# An antibody Fv against ferrous iron transport protein A

The target was bacterial ferrous iron transport protein A: MSRYRYFPLISAPPERKLRIVEVLGGHGLRKRLFDLGFHKGDEIILDARGLLRGPILVRSVSSDTVVAIGRGIAQKIMVEIISDEE

The starting design was an antibody Fv: VH: EVQLLESGPELVRLGASVKVSCKASGYTFTKHLMYWVKQSHGKSLEWIGYIVPRQGIISYNQKFKGKATLTVDKSSSTAFMHLNSLTSEDSAVYYCARDLFKRDPGSYLAYWGQGTSVTVSS VL: DIVMTQAAPSVPVTPGESVSISCRSSKSFLEYIPNLFFYWFLQRPGQSPQLLIYRASKLSSGVPDRFSGSGSGTAFTLRISKVEAEDVGVYYCMQTLDGPFTFGGGTKLDVK

The predicted pose of the binder on its target:
Amino acid sequence: MSRYRYFPLISAPPERKLRIVEVLGGHGLRKRLFDLGFHKGDEIILDARGLLRGPILVRSVSSDTVVAIGRGIAQKIMVEIISDEE
Amino acid sequence: EVQLLESGPELVRLGASVKVSCKASGYTFTKHLMYWVKQSHGKSLEWIGYIVPRQGIISYNQKFKGKATLTVDKSSSTAFMHLNSLTSEDSAVYYCARDLFKRDPGSYLAYWGQGTSVTVSS
Amino acid sequence: DIVMTQAAPSVPVTPGESVSISCRSSKSFLEYIPNLFFYWFLQRPGQSPQLLIYRASKLSSGVPDRFSGSGSGTAFTLRISKVEAEDVGVYYCMQTLDGPFTFGGGTKLDVK
């Protein structure tokens, strides 16, 4: 397939491996996410509890940590689904 | 190796408060969520909420909002649950629990403390 | 809130027999990633709950393969082949599909 879908993190399927492809926003947002250990290209998992009322929970595959992200911020983080086999 | 050691049994009076502790060992405390679960005598389990230790951010089951307050002390790797304005309905065993490692997503509540019995007397 | 119903509060069993325990959800799990949000726990007498199965069918570490889980939609089943004395306890289903997390009422495995 020559084109694949990007999702806002808030809309991505939970409990799937995702890659951060873009952060939509200014330097301040990018710095804040960087300080939390979240960078463009990082592999993350949206926790199923992120579909519940409350903060969006994201697990970093690389840093092995869980971080809460506001829903408005999660709309600005673009991700793609990645396969475990690839 | 992962251990969650809860504080001992509590006998408390109506209207008082109690604080249950859960000391974590065998892993990096700030890398995992901590859950709290209530089990009333002879009854099913109820999820109280969780806390994100790295940030102190909490999600409560609405039923327990105002009754329970979750906190952590990162320096001692200890989670706390405070229950206020105790009634007989708060008599229960309270558990802390932790999720599994990130490499196996969807595996929640894999490690449990031994439980803290709270008995509310008149 | 999603209601998880375990219709049988107790299931009698003779050691060596197979048994099935049922759980029904008030909301379907069929939308996107079926079964990721469904779990089984065992609470042995005097012990804390123990995770047996996650993702409806995947065994937790250290759980014998005589345990298996199946189901989709609103209906889920835990099967125990060749029940052993150590399998005594109360079995709970749980969902994380929607908040708050909710548990079934429990099914006691009554070994005769």

All structures and effects on binding here are a prediction model's estimates, presumably reasonable but never measured. Residues are numbered sequentially along each chain, not by an antibody convention.

At the start, the heavy chain made most of the contacts. Heavy-chain K31, L33, Y50, Q55 and I57 covered the target's strand residues L57 and D64 to A68, while heavy-chain R54 hydrogen-bonded to the backbone of target L36 in a helix. Heavy-chain Y35 and D99 held target R49, and heavy-chain Y108 reached target E15 and D47 to R49. Light-chain L36, F37 and F101 rested against the target's loops at E15, A48, R49 and L52.

## Candidate 1

The binder was changed by heavy-chain K31L and Q55F, and predicted binding was impaired. K31 had lain against target D64 and T65, and Q55 against target V67 and A68, with a hydrogen bond to the A68 backbone. The variant could not be placed reliably. Leucine removes a positive charge near an aspartate and phenylalanine cannot make that hydrogen bond, so either mutation could have been responsible.

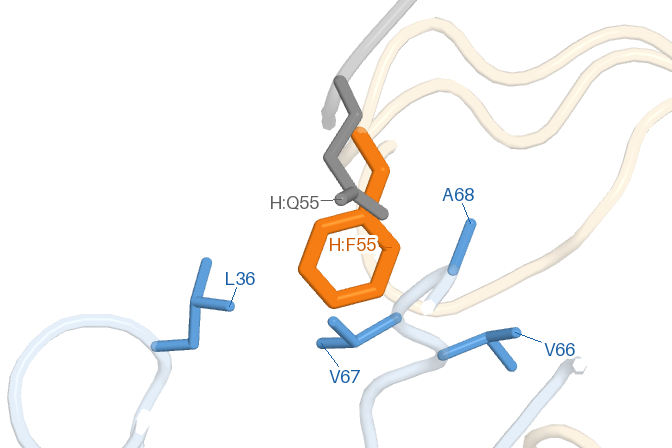
Heavy-chain Q55F laid onto the earlier pose near target L36 and V66 to A68, with the old side chain gray, the new one orange and target residues blue. These views use one predicted model apiece and draw its polar contacts as dashes; a bond that most other predictions lack is treated as absent in the text.

## Candidate 2

For heavy-chain I57M, predicted binding moved downward. This CDR-H2 isoleucine had rested on target A68, and with methionine the model found no dependable arrangement. A compact, branched side chain may fit better than a flexible one, though so small a contact hardly explains the result.

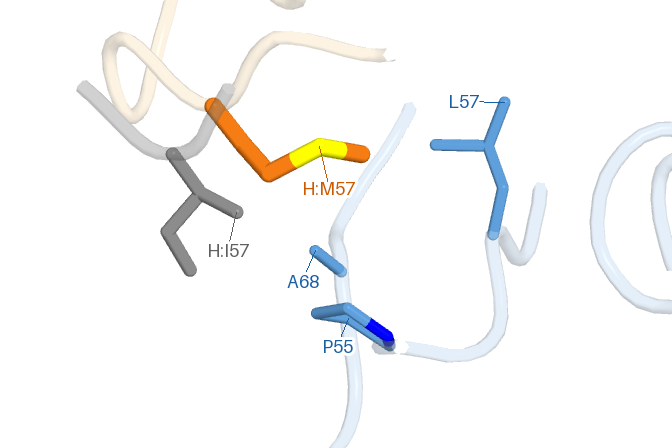
Heavy-chain I57M beside target P55, L57 and A68.

## Candidate 3

In the light-chain I33Y variant, the modelled bond with the target was far stronger than in the starting design. In CDR-L1, isoleucine had only grazed target P14, whereas tyrosine lay against both P13 and P14. Aromatic rings stack well on proline, which probably helped anchor this loop.

Elsewhere, light-chain Y32 met target L52, light-chain R55 formed a salt bridge with target E15, and light-chain T96 made a backbone hydrogen bond with target G50. This became the best design so far.

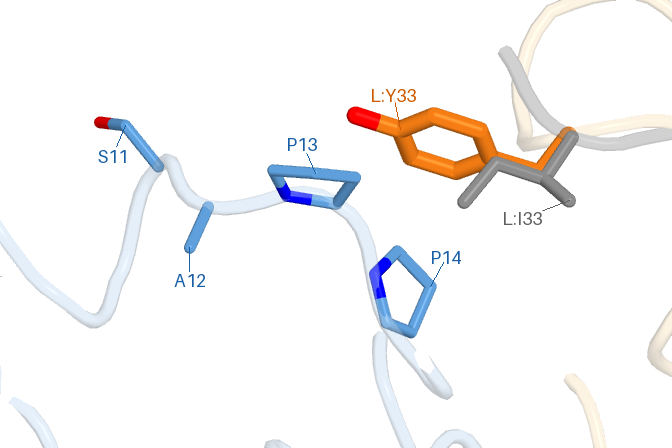
Light-chain I33Y near target S11 to P14, with the old binder laid onto the new pose.

## Candidate 4

When heavy-chain D99E was introduced, predicted binding stayed about the same. In the best design so far, this CDR-H3 aspartate formed salt bridges with target R49 and R59, and glutamate kept both. Light-chain D98 also gained a hydrogen bond to the target's R53 backbone. The flexible arginines apparently accommodated either length of acid. The mutation was not kept.

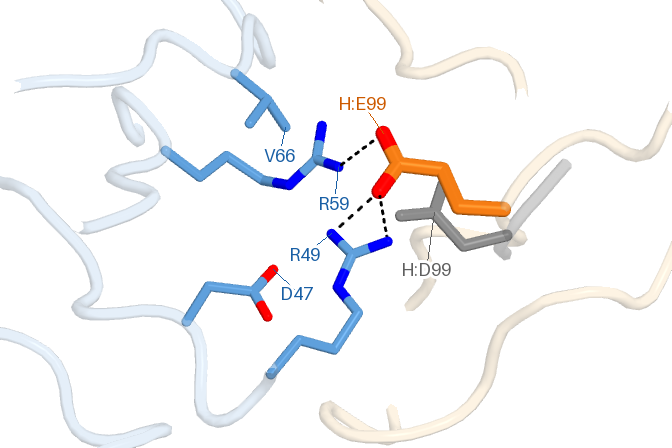
Heavy-chain D99E among target D47, R49, R59 and V66.

## Candidate 5

The outcome of light-chain F101I was a loss of predicted binding. The CDR-L3 ring had covered target R49 and G50, but isoleucine only brushed R49. Light-chain F37 gained contact with target P14, yet heavy-chain D99 lost its salt bridge to target R49, heavy-chain K31 its hydrogen bond to the target's S63 backbone, and light-chain Y32 its contact with target L52. A flat ring may steady the arginine for its other partners.

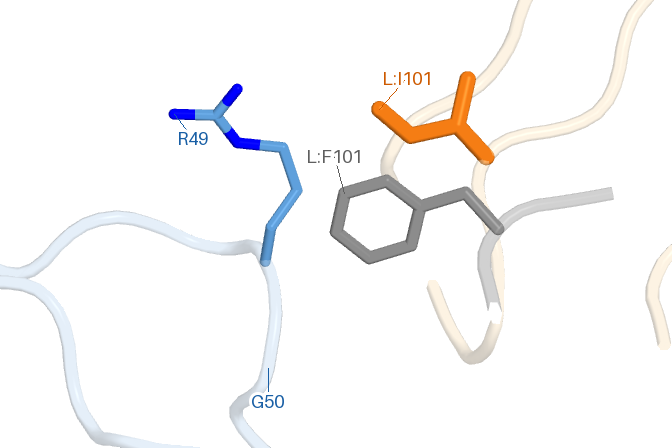
Light-chain F101I beside target R49 and G50.

## Candidate 6

Heavy-chain Q55M was combined with light-chain K27E, Y33L and F37V. Predicted binding was severely impaired, and no credible complex emerged. Methionine could not reproduce Q55's hydrogen bond to target A68, and K27E reversed a charge beside target L52. The other mutations removed rings that had covered target P13 and P14 (Y33) and A48 and L51 (F37). Their individual costs could not be separated.

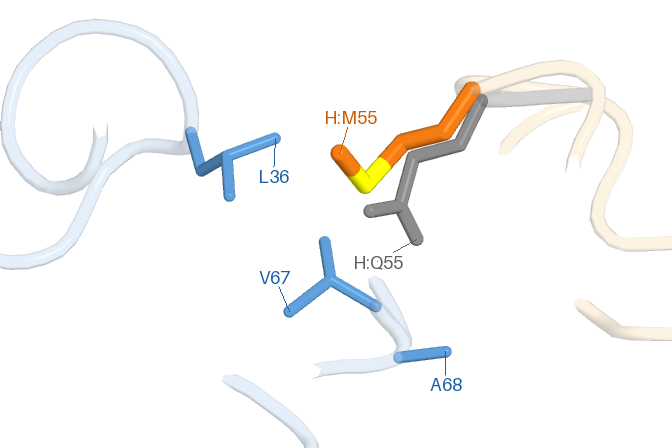
Heavy-chain Q55M laid onto the earlier pose near target L36, V67 and A68.

## Candidate 7

For heavy-chain V52G and Y108R with light-chain L36I and D98I, predicted binding fell steeply. The model could not settle on a placement. V52 had lightly touched target V66 to A68, and light-chain L36 had skimmed target P14 and E15. Y108 had hydrogen-bonded to target E15 and D47 and leaned on R49, while D98 had paired with target R53. Putting arginine near R49 and removing R53's acidic partner were both plausible costs, but neither was isolated.

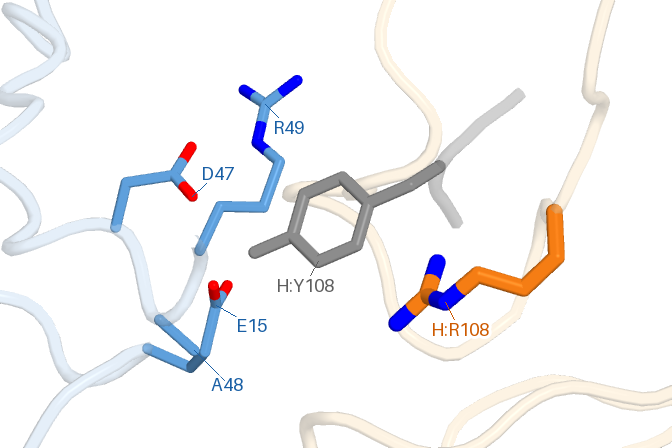
Heavy-chain Y108R laid onto the earlier pose near target E15 and D47 to R49.

## Candidate 8

In the variant with heavy-chain H32Y, Y50V and D99L plus light-chain Y33L, the modelled bond was far weaker than in the best design so far. Its position on the target was uncertain. H32 had made only glancing contacts, but Y50 had covered target L57, D99 had paired with target R49 and R59, and Y33 had rested on the target's prolines. Losing those rings and the charge probably left too little support.

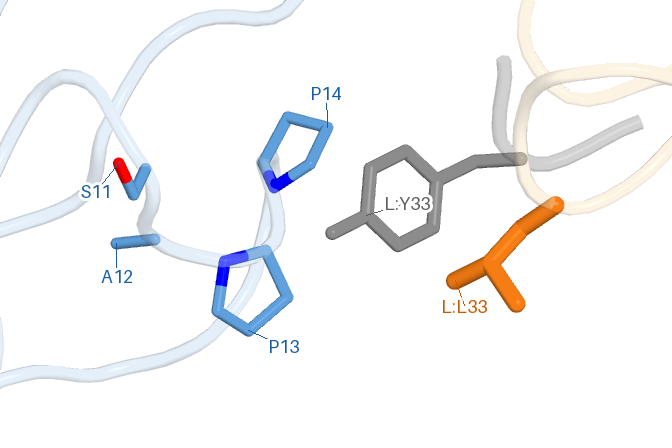
Light-chain Y33L laid onto the earlier pose near target S11 to P14.

## Candidate 9

When heavy-chain H32Y was introduced alone, predicted binding hardly moved. The CDR-H1 histidine had skimmed target R59, D64 and V66. Tyrosine hydrogen-bonded to D64, and light-chain L97 gained contact with target L51. The new bond may merely have replaced one with water. The mutation was not kept, and by itself it was unlikely to explain candidate 8.

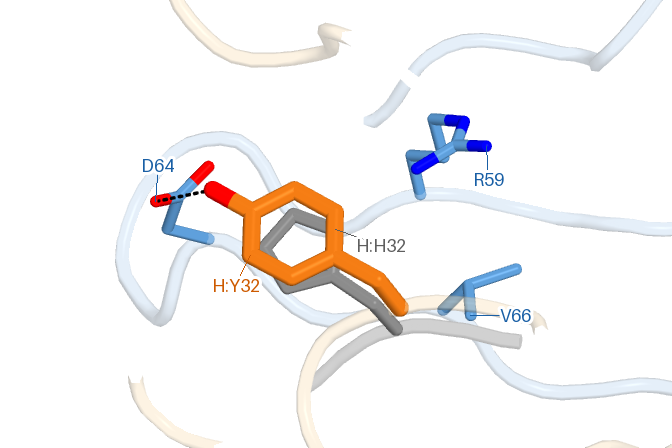
Heavy-chain H32Y near target R59, D64 and V66.

## Candidate 10

The outcome of heavy-chain H32Y, R54L and Y108A with light-chain D98E was no real change in predicted binding. Y32 and A108 made no lasting contact. L54 lost arginine's hydrogen bond to the target's L36 backbone and only grazed target T65 and V67. E98 stayed against target L52 and R53 without the salt bridge, while light-chain D1 formed one with R53.

Heavy-chain R54 and Y108 thus looked dispensable, although gains elsewhere, such as light-chain L36 meeting target A48, may have offset their loss. None of the mutations was kept.

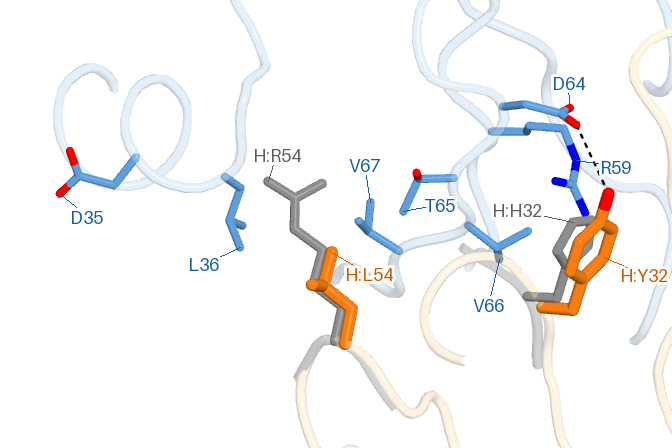
Heavy-chain R54L and H32Y near target D35, L36, R59 and D64 to V67.

## Candidate 11

The binder was changed by heavy-chain R54Q and Y108F, with no net effect on predicted binding. Q54 retained contact with target T65 but not L36. F108 stayed against target R49 but, lacking a hydroxyl, lost the hydrogen bonds to target E15 and D47. Heavy-chain Y35 also let go of target R49, and light-chain R55 of target E15. These polar contacts seemed to add little, and the best design so far stood.

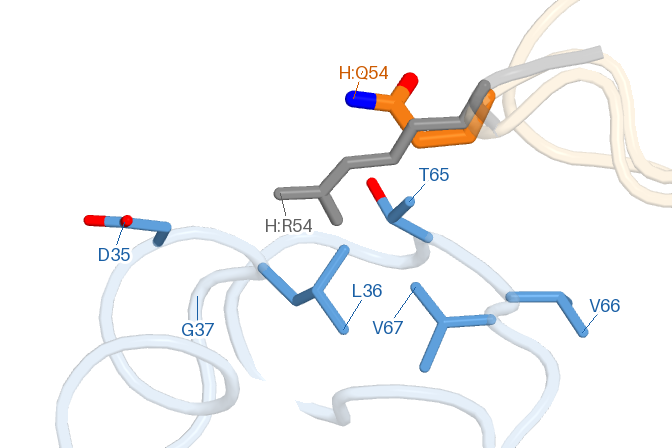
Heavy-chain R54Q near target D35 to G37 and T65 to V67.

## Candidate 12

For heavy-chain L33F, Y50F and D99P with light-chain T96L, predicted binding dropped sharply. No reliable complex was obtained. L33 had sat against target L57 and V66, Y50 against L57, and T96 had bonded backbone to backbone with target G50. Phenylalanine at 33 may have crowded the strands, while proline at 99 removed the acid facing target R49 and R59 and could have distorted CDR-H3. No single cause was established.

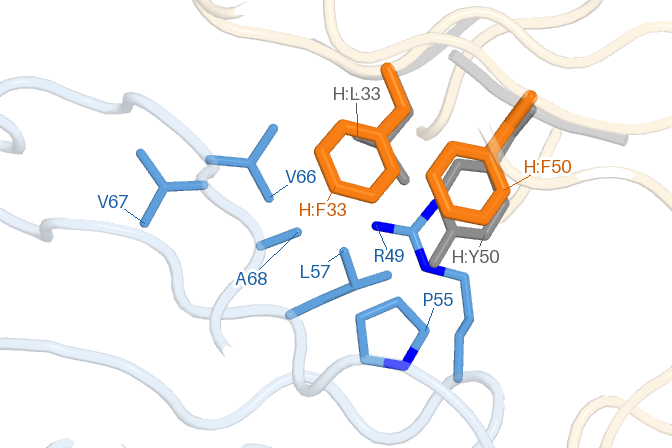
Heavy-chain L33F and Y50F laid onto the earlier pose near target R49, P55, L57 and V66 to A68.

## Candidate 13

In the heavy-chain L33Y, Y35H, K102G and P105F variant, the modelled bond was much weaker than in the best design so far. Its placement was unresolved. Y35 had hydrogen-bonded to target R49, K102 had lain against target D64, and P105 had brushed target E15. A ring again replaced the leucine facing target L57 and V66, but histidine's shorter reach or altered CDR-H3 flexibility could equally have mattered.

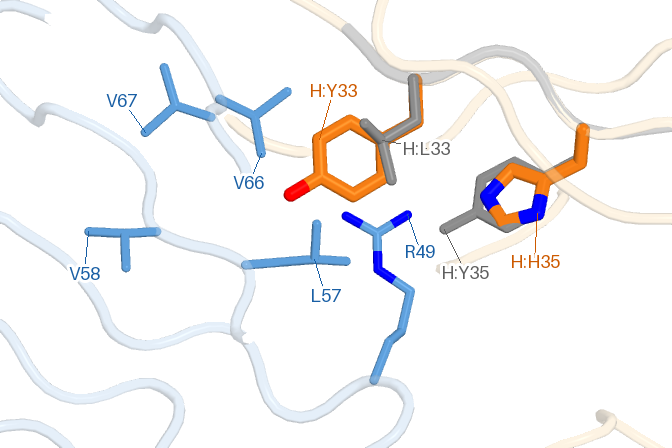
Heavy-chain L33Y and Y35H laid onto the earlier pose near target R49, L57, V58, V66 and V67.

## Candidate 14

When light-chain G99Q and F101Y were introduced, predicted binding improved. Q99 preserved glycine's backbone hydrogen bond to target R53 and added side-chain contact with it. Y101 kept a ring over target R49 and G50 and added a hydrogen bond to the G50 backbone. Light-chain L97 also met target L51, and light-chain D98 bonded to the target's R53 backbone.

CDR-L3 appeared to fit this loop more closely, though neither mutation could be credited alone. Both were carried forward in the new best design so far.

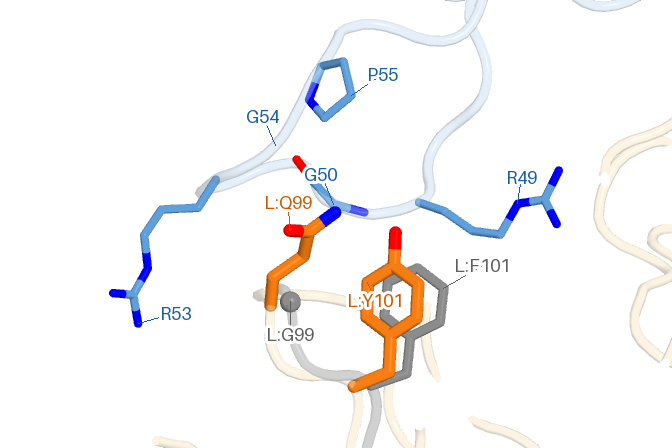
Light-chain F101Y and G99Q beside target R49, G50 and R53 to P55.

## Candidate 15

The outcome of heavy-chain F101E and P105D with light-chain Y32R and D98E was a gain in predicted binding. Heavy-chain F101 had contacted target I45 and R59, P105 target E15, and light-chain Y32 target L51 and L52. None of their charged replacements held a steady contact. E98 kept the salt bridge with target R53, light-chain D1 added another, and light-chain Q99 gained a backbone-to-backbone bond there.

A firmer hold on R53 may have outweighed the losses, which included heavy-chain I57's contact with target A68. However, D98E had also appeared in the neutral candidate 10, and the contacts only partly explain the gain. All the mutations were carried forward.

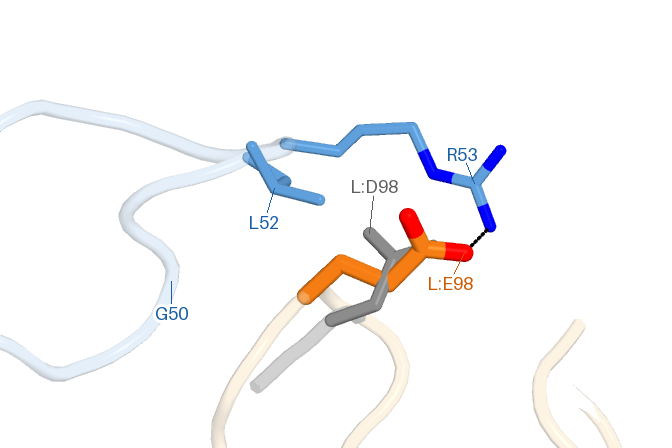
Light-chain D98E near target G50, L52 and R53.

## Candidate 16

The binder was changed by heavy-chain L33Y and light-chain Y101G, and predicted binding was heavily impaired. The model lost any dependable placement. Tyrosine added bulk against target L57 and V66, while glycine stripped away the ring over target R49 and G50. Both echoed earlier losses, so either could have been the cause.

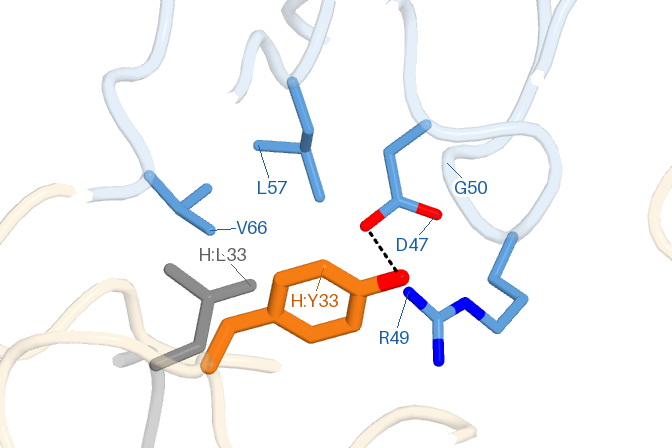
Heavy-chain L33Y near target D47, R49, G50, L57 and V66.

## Candidate 17

For heavy-chain S59D with light-chain L36M, R55S and E98L, predicted binding went far down. D59 still touched target P55, and M36 kept target E15 and A48 but lost P14. S55 gave up the salt bridge to target E15. L98 stayed against target L52 and R53 without a salt bridge, and light-chain D1 lost its own to R53. Light-chain L97's backbone bonds to target L51 and L52 also vanished. Since the E15 bridge had been lost harmlessly in candidate 11, loosening around L51 to R53 seemed the likelier cause.

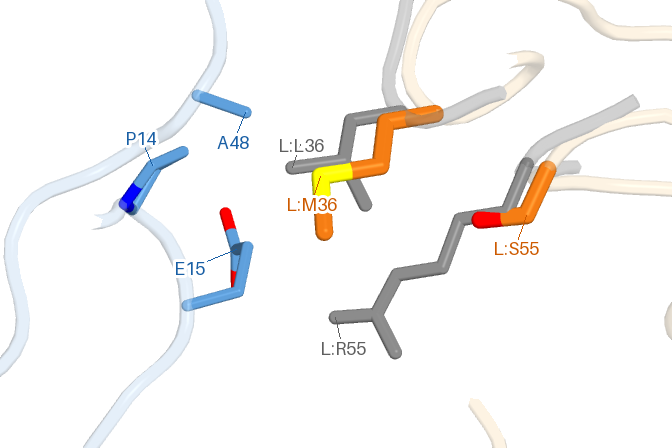
Light-chain L36M and R55S near target P14, E15 and A48.

## The final design

Candidate 15 was the best overall, with a confidently modelled interface and far better predicted binding than the start. It carried heavy-chain F101E and P105D and light-chain Y32R, I33Y, D98E, G99Q and F101Y.

Its sequence was: VH: EVQLLESGPELVRLGASVKVSCKASGYTFTKHLMYWVKQSHGKSLEWIGYIVPRQGIISYNQKFKGKATLTVDKSSSTAFMHLNSLTSEDSAVYYCARDLEKRDDGSYLAYWGQGTSVTVSS VL: DIVMTQAAPSVPVTPGESVSISCRSSKSFLERYPNLFFYWFLQRPGQSPQLLIYRASKLSSGVPDRFSGSGSGTAFTLRISKVEAEDVGVYYCMQTLEQPYTFGGGTKLDVK

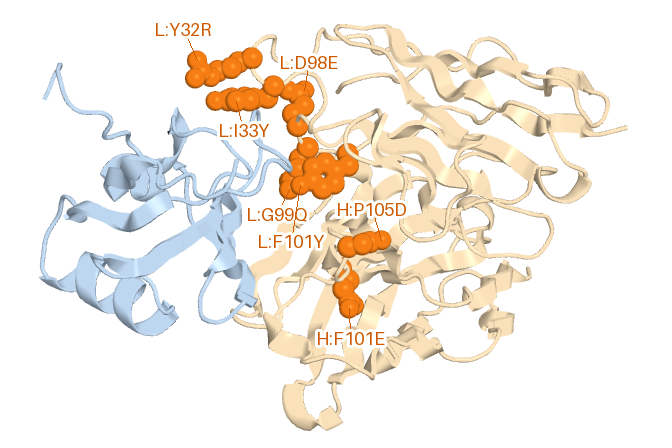
The final complex, with the target pale blue, the binder pale orange and side chains that differ from the start as orange spheres.

## What this target wants

The predictions favored aromatic rings on the target's loops: tyrosine at light-chain 33 against target P13 and P14, the clearest single gain, and phenylalanine or tyrosine at light-chain 101 over target R49 and G50. They also favored CDR-L3 backbone bonds along target G50 to R53, with glutamine at light-chain 99 and an acid at light-chain 98 facing R53. Either acid served at heavy-chain 99, opposite target R49.

On the target's strands, the best models retained heavy-chain K31, L33, Y50, Q55 and I57, though only position 57 was tested alone. Heavy-chain 32, 54 and 108 tolerated some substitutions.

The predictions disfavored methionine at heavy-chain 57 and isoleucine at light-chain 101. On the weaker evidence of combined mutations, they also disfavored rings at heavy-chain 33, nonpolar residues at heavy-chain 55, leucine at light-chain 33, and removing the acids at heavy-chain 99 or light-chain 98.